The starting design is an antibody Fv modelled against an archaeal polymerase nucleotidyl transferase domain-containing protein, where it sits across a helix and the loop that follows.

Target sequence: MEIIERRKKERTRIIEEAREWVSTLGFRLTVILIGSYARGDFNLWSDVDILLVSDVFQGNPLNRLKMVNPPPGYEVIPVNTYEFLENMRKKNVLIQEASKHGIILRDDLNLAKHLKKTEEQ

Starting design: VH: QVQLVQSGAEVKKPGASVKVSCKAFGYTFTKGNIHWVRQAPGQGLEWVGWIIPRNGGTRYAQKFQGRVTMTRDTSISTAYMELSRLRSDDTAVYYCARYNYGINGLGIDYWGQGTMVTVSS VL: DIQMTQSPSSVSASVGDRVTIACQASQSISDYLNWYQQRPGKAPQLLIYKASTLQSGVPSRFSGSGSGTDFTLTINSLQPEDFATYYCQQSLSYPWTFGGGTKLEIK

Numbering is sequential along each chain; binder residues are marked VH or VL, and unmarked residues belong to the target. On the helix, VH Trp50, VH Ile52 and VL Tyr94 surround Thr24, VH Asn33 and VH Tyr101 meet Ser23, and VH Arg54 forms a salt bridge with Glu20. On the loop, VL Tyr32 lies against Phe27 and Arg28, and VL Asp31 pairs with Arg28. All structures and binding effects described here are inferred by computation, not observed.

## Trial 1: VL S91N

The predicted grip of the VL S91N variant on the target loosens sharply. The original serine, in CDR-L3, only grazes Gly26 and Phe27, and the variant cannot be placed reliably. So light a contact explains little, though there may be no room for a larger side chain.

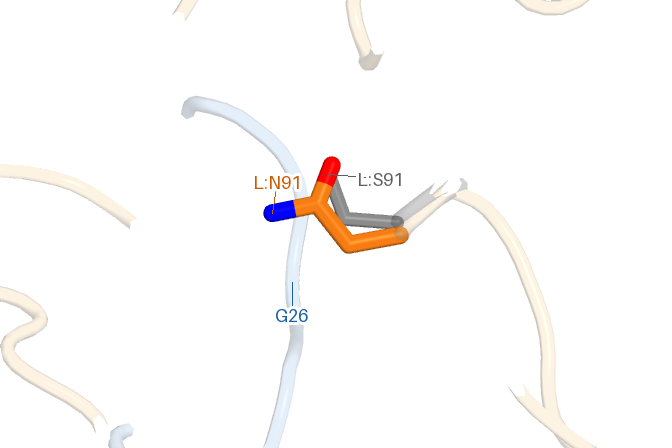
VL S91N near Gly26, overlaid on the earlier pose, with the old side chain gray, the new one orange and the target blue. Only one of the repeated predictions is pictured each time, with dashes for its possible hydrogen bonds; the text counts only contacts that most of the models share.

## Trial 2: VL D31W

Where VL D31W is made, computed affinity falls steeply. The aspartate forms a salt bridge with Arg28, whereas the variant has no dependable pose. The bulk of the indole may matter as much as the missing charge.

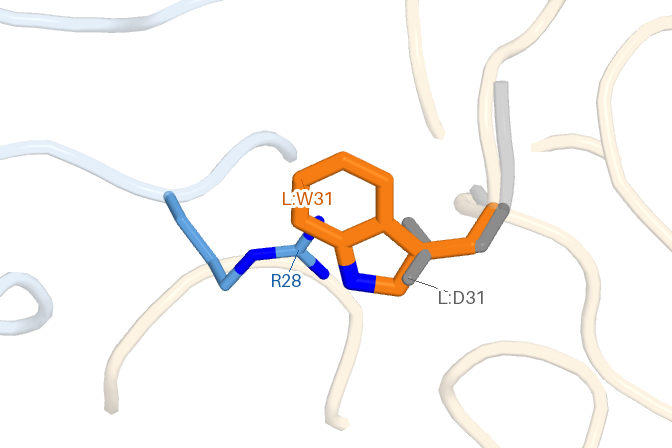
VL D31W beside Arg28, overlaid on the earlier pose.

## Trial 3: VL Y32F

If VL Y32F is introduced, binding is expected to weaken greatly. The tyrosine rests against Phe27, Arg28 and Val56 and hydrogen-bonds to the Arg28 backbone. Phenylalanine lacks only the hydroxyl, yet leaves the binding mode uncertain, suggesting that this bond helps anchor the loop.

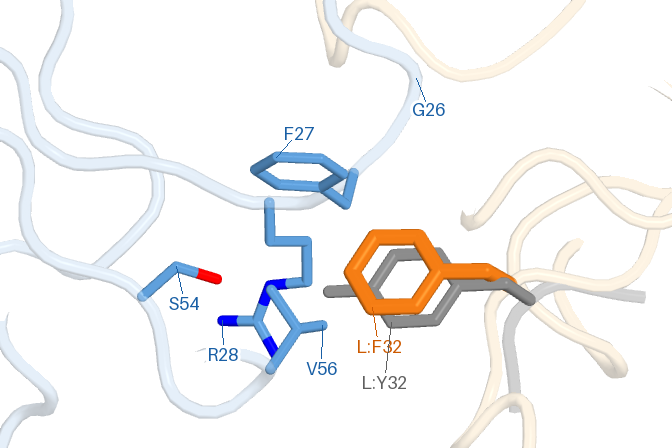
VL Y32F among Phe27, Arg28 and Val56.

## Trial 4: VH I103T and VL S93L

Modelled affinity after VH I103T and VL S93L stands above that of the starting design. Neither residue at VH 103 holds a lasting contact, but VL Leu93 reaches Met67, which the serine did not. This hydrophobic contact is a plausible cause, although the substitutions are not tested apart. Both pass into the working design, the best variant so far.

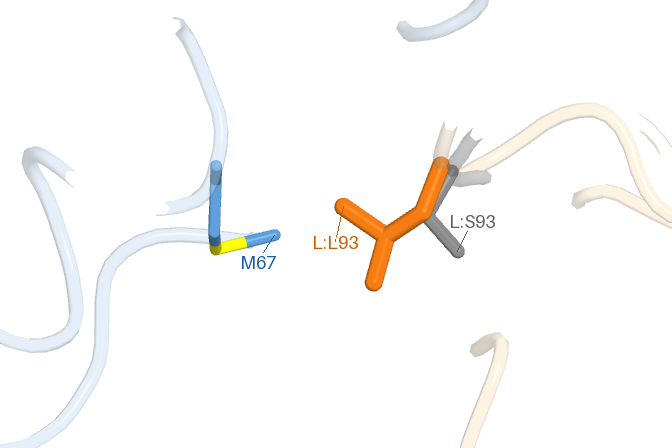
VL S93L beside Met67.

## Trial 5: VL T53N

VL T53N appears beneficial to predicted binding and is kept. Neither side chain at this CDR-L2 position steadily touches the target, so the effect is presumably indirect. Elsewhere, VH Asn33 and VH Tyr99 gain hydrogen bonds to the backbone of Ser23 and Leu25, respectively, and VH Leu106 meets Phe27. The salt bridge from VL Asp31 to Arg28 disappears, suggesting that it is dispensable.

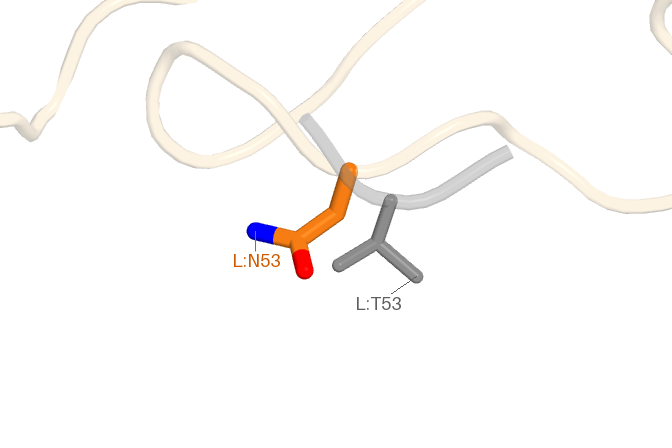
VL T53N, with no target residue near enough to draw.

## Trial 6: VH R54A and Y101E

With VH R54A and Y101E, the modelled grip loosens markedly. VH Arg54 had paired with Glu20, and VH Tyr101 had leaned on Ser23 and Arg106; no trustworthy pose replaces that arrangement. Removing the arginine, exchanging an aromatic ring for a carboxylate, or both could be responsible.

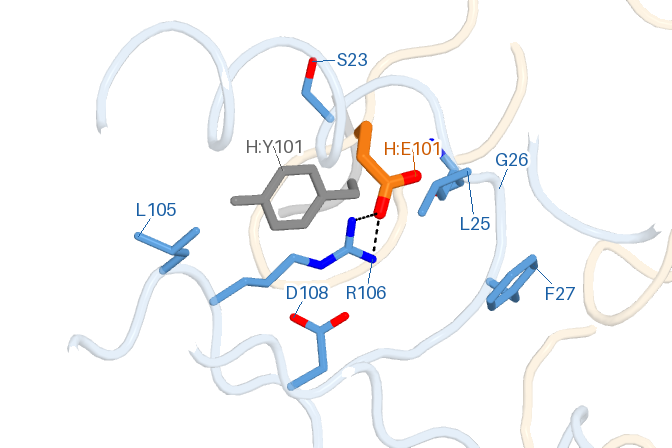
VH Y101E near Ser23, Arg106 and Asp108.

## Trial 7: VH Y101T

Where VH Y101T is made alone, predicted affinity slips. Threonine keeps the contact with Ser23 but loses Arg106, while VH Leu106 picks up Arg28. In this setting the shorter side chain seems unable to span helix and strand, and the working design keeps its tyrosine.

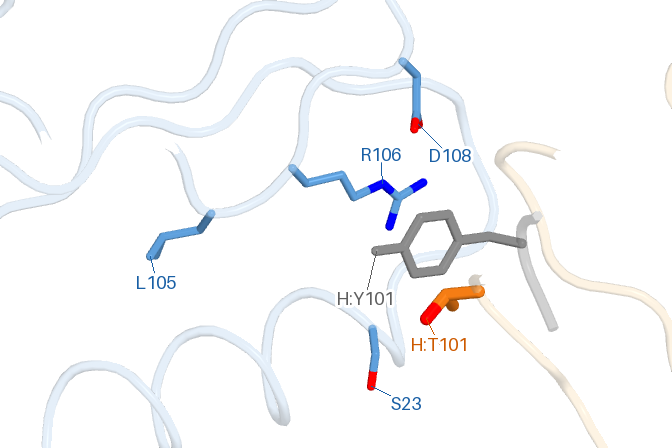
VH Y101T with Ser23, Leu105, Arg106 and Asp108.

## Trial 8: VH L106F and VL S91Y

If VH L106F and VL S91Y are introduced, binding is predicted to weaken substantially. VH Leu106 had covered Gly26 and Phe27, but phenylalanine finds no stable contact. VL Tyr91 still touches Gly26, yet lacks the hydrogen bond that serine makes to its backbone in the working design. One or both rings may be too large here, and relief of a like-charge approach between VL Lys50 and Arg28 does not compensate.

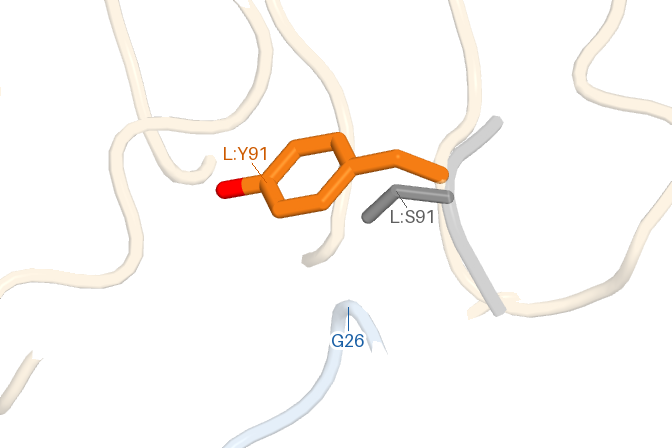
VL S91Y beside Gly26.

## Trial 9: VH R54N and Y101F

Computed affinity after VH R54N and Y101F stands far below that of the working design. The original residues engage Glu20, Ser23 and Arg106, while the variant's contacts are unresolved. Asparagine cannot form the Glu20 salt bridge, but loss of the tyrosine hydroxyl may also contribute.

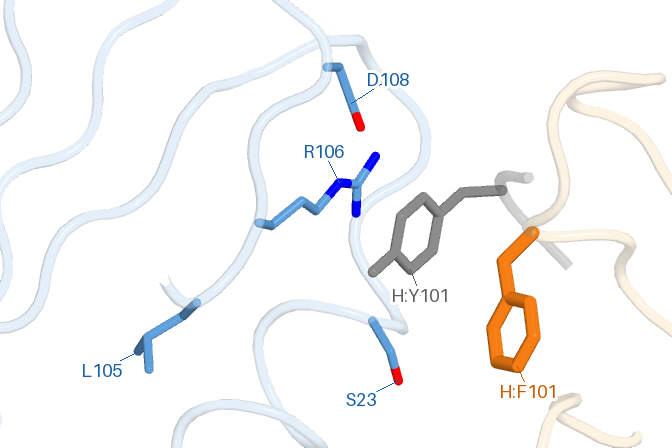
VH Y101F near Ser23 and Arg106, overlaid on the earlier pose.

## Trial 10: VH R54N and VL S91D

Together, VH R54N and VL S91D appear highly detrimental to predicted binding. They replace the partners of Glu20 and the Gly26 backbone, and no convincing complex emerges. Aspartate may be too large or too charged for the serine's place, though the two effects cannot be separated.

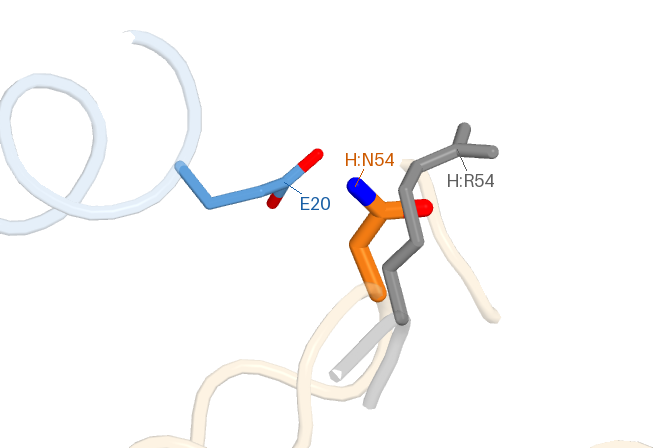
VH R54N beside Glu20, overlaid on the earlier pose.

## Trial 11: VH I52L and VL L92I

The computed grip of the variant carrying VH I52L and VL L92I tightens, and both are carried forward. VH Leu52 retains the contacts with Glu20 and Thr24, while VL Ile92 keeps Val56 and Met67 but gives up Phe27. The contacts do not explain the gain; altered branching may simply fit better.

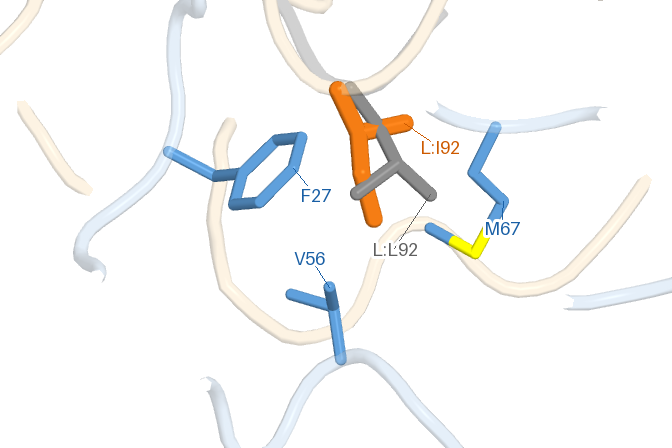
VL L92I with Phe27, Val56 and Met67.

## Trial 12: VH N33A and Y101T

Where VH N33A and Y101T are made together, predicted affinity climbs, and both join the working design. VH Ala33 bonds to Ser23 through its backbone, in place of the asparagine's side-chain bonds. VH Thr101 now preserves the tyrosine's contacts with Ser23 and Arg106, along with its main-chain bond to Arg28.

Contacts also shift along the helix: VH Leu52 trades Thr24 for Trp21, VH Arg54 gains Glu16 and Glu17, and VH Asn55 leaves Glu20. VH Tyr99 loses its bond to Leu25. Since Y101T alone was unfavorable, the smaller alanine, or the substitutions of trial 11, may allow a seating that suits threonine.

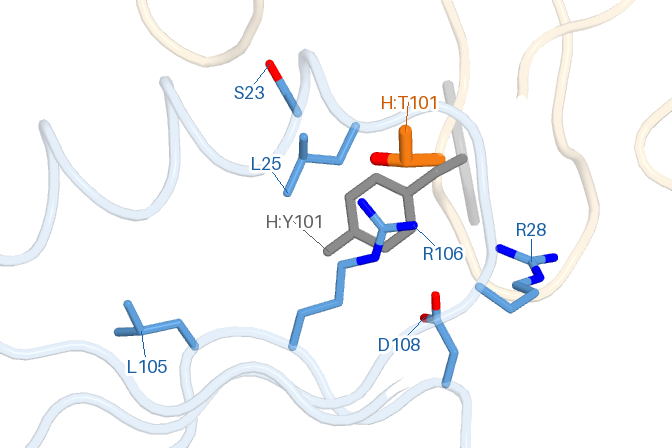
VH Y101T near Ser23, Arg28 and Arg106.

## Trial 13: VH R54K and R59I

If VH R54K and R59I are introduced, binding is expected to weaken severely. VH Arg54 had lain along Glu16 and Glu17, with its backbone bonded to Glu20, and VH Arg59 had touched Asn69; the variant has no well-defined placement. Lysine keeps the charge but may not replace the broad guanidinium group, and isoleucine may suit the polar Asn69 poorly.

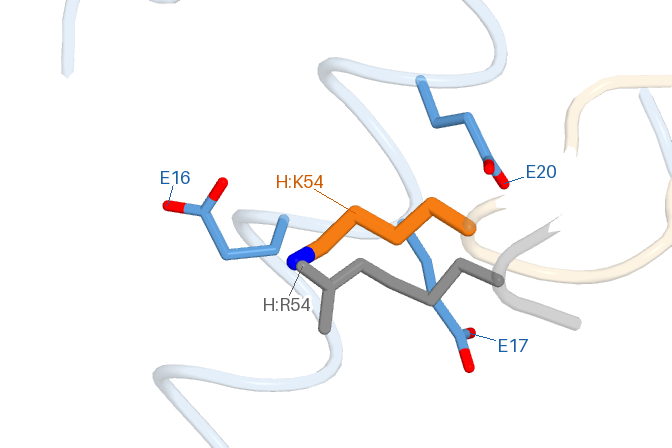
VH R54K near Glu16, Glu17 and Glu20, overlaid on the earlier pose.

## Trial 14: VH Y99L and VL Y32Q

Modelled affinity after VH Y99L and VL Y32Q stands far below that of the working design. VH Tyr99 had hydrogen-bonded to the Gly26 backbone, whereas leucine only brushes this region. VL Gln32 keeps Phe27 and Val56 but loses both the packing and the bond at Arg28. VH Thr101 also releases Arg28 and Arg106, and VL Lys50 comes close to the like-charged Arg28. Both substitutions plausibly loosen the hold on the loop.

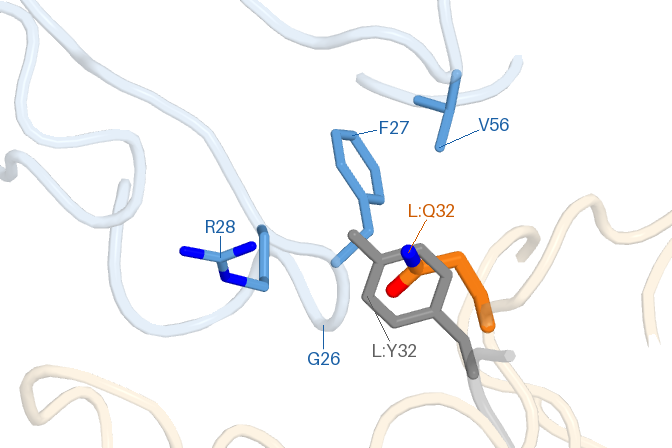
VL Y32Q with Gly26, Phe27, Arg28 and Val56.

## Trial 15: VH Y99W and VL Y94H

The pairing of VH Y99W with VL Y94H appears detrimental to computed binding. VH Trp99 still lies against Gly26 but loses the hydrogen bond; conversely, VL His94 keeps its bond to the Thr24 backbone but loses the packing. VH Thr101, VH Gly105 and VH Leu106 also shed contacts with Arg28. Each replacement seems to do only part of a tyrosine's work.

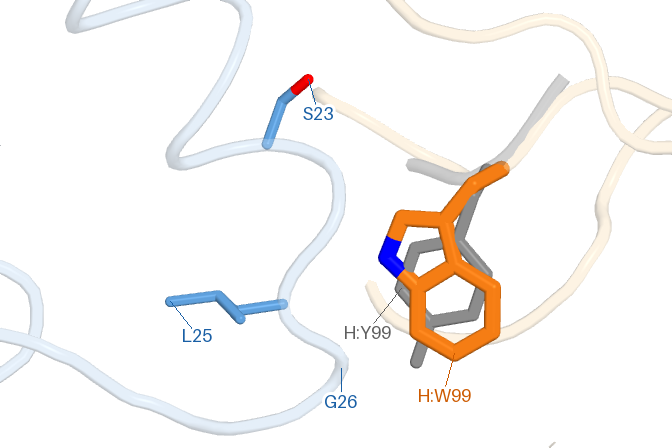
VH Y99W near Ser23, Leu25 and Gly26.

## The resulting design

The best design is that of trial 12, which is predicted to bind far better than the start, through a confidently modelled interface. It carries VH N33A, I52L, Y101T and I103T, and VL T53N, L92I and S93L.

Final sequence: VH: QVQLVQSGAEVKKPGASVKVSCKAFGYTFTKGAIHWVRQAPGQGLEWVGWILPRNGGTRYAQKFQGRVTMTRDTSISTAYMELSRLRSDDTAVYYCARYNTGTNGLGIDYWGQGTMVTVSS VL: DIQMTQSPSSVSASVGDRVTIACQASQSISDYLNWYQQRPGKAPQLLIYKASNLQSGVPSRFSGSGSGTDFTLTINSLQPEDFATYYCQQSILYPWTFGGGTKLEIK

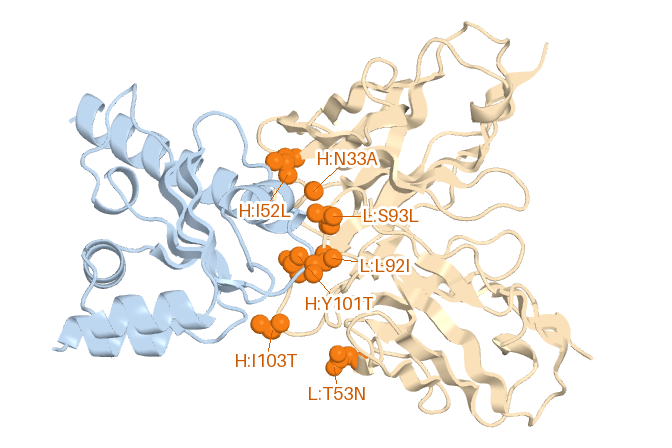
The final complex, with the target pale blue, the binder pale orange and the substituted side chains as orange spheres.

The predictions favor a binder that holds the target backbone from Thr24 to Arg28. Tyrosines at VL 32, VL 94 and VH 99 each combine packing with a hydrogen bond, with the clearest evidence at VL 32. A small serine suits VL 91, and leucine at VH 106 covers the loop. Around this core, the models prefer aliphatic residues at VL 92 and VL 93 against Val56 and Met67, leucine at VH 52, and arginine at VH 54 along the acidic helix. Threonine at VH 101 is favored only in the later background that includes VH Ala33. They argue against enlarging VL 91, placing tryptophan at VL 31, and removing the tyrosine hydroxyls that bond to the backbone. Replacing VH Arg54 is also disfavored, although it is never tested alone.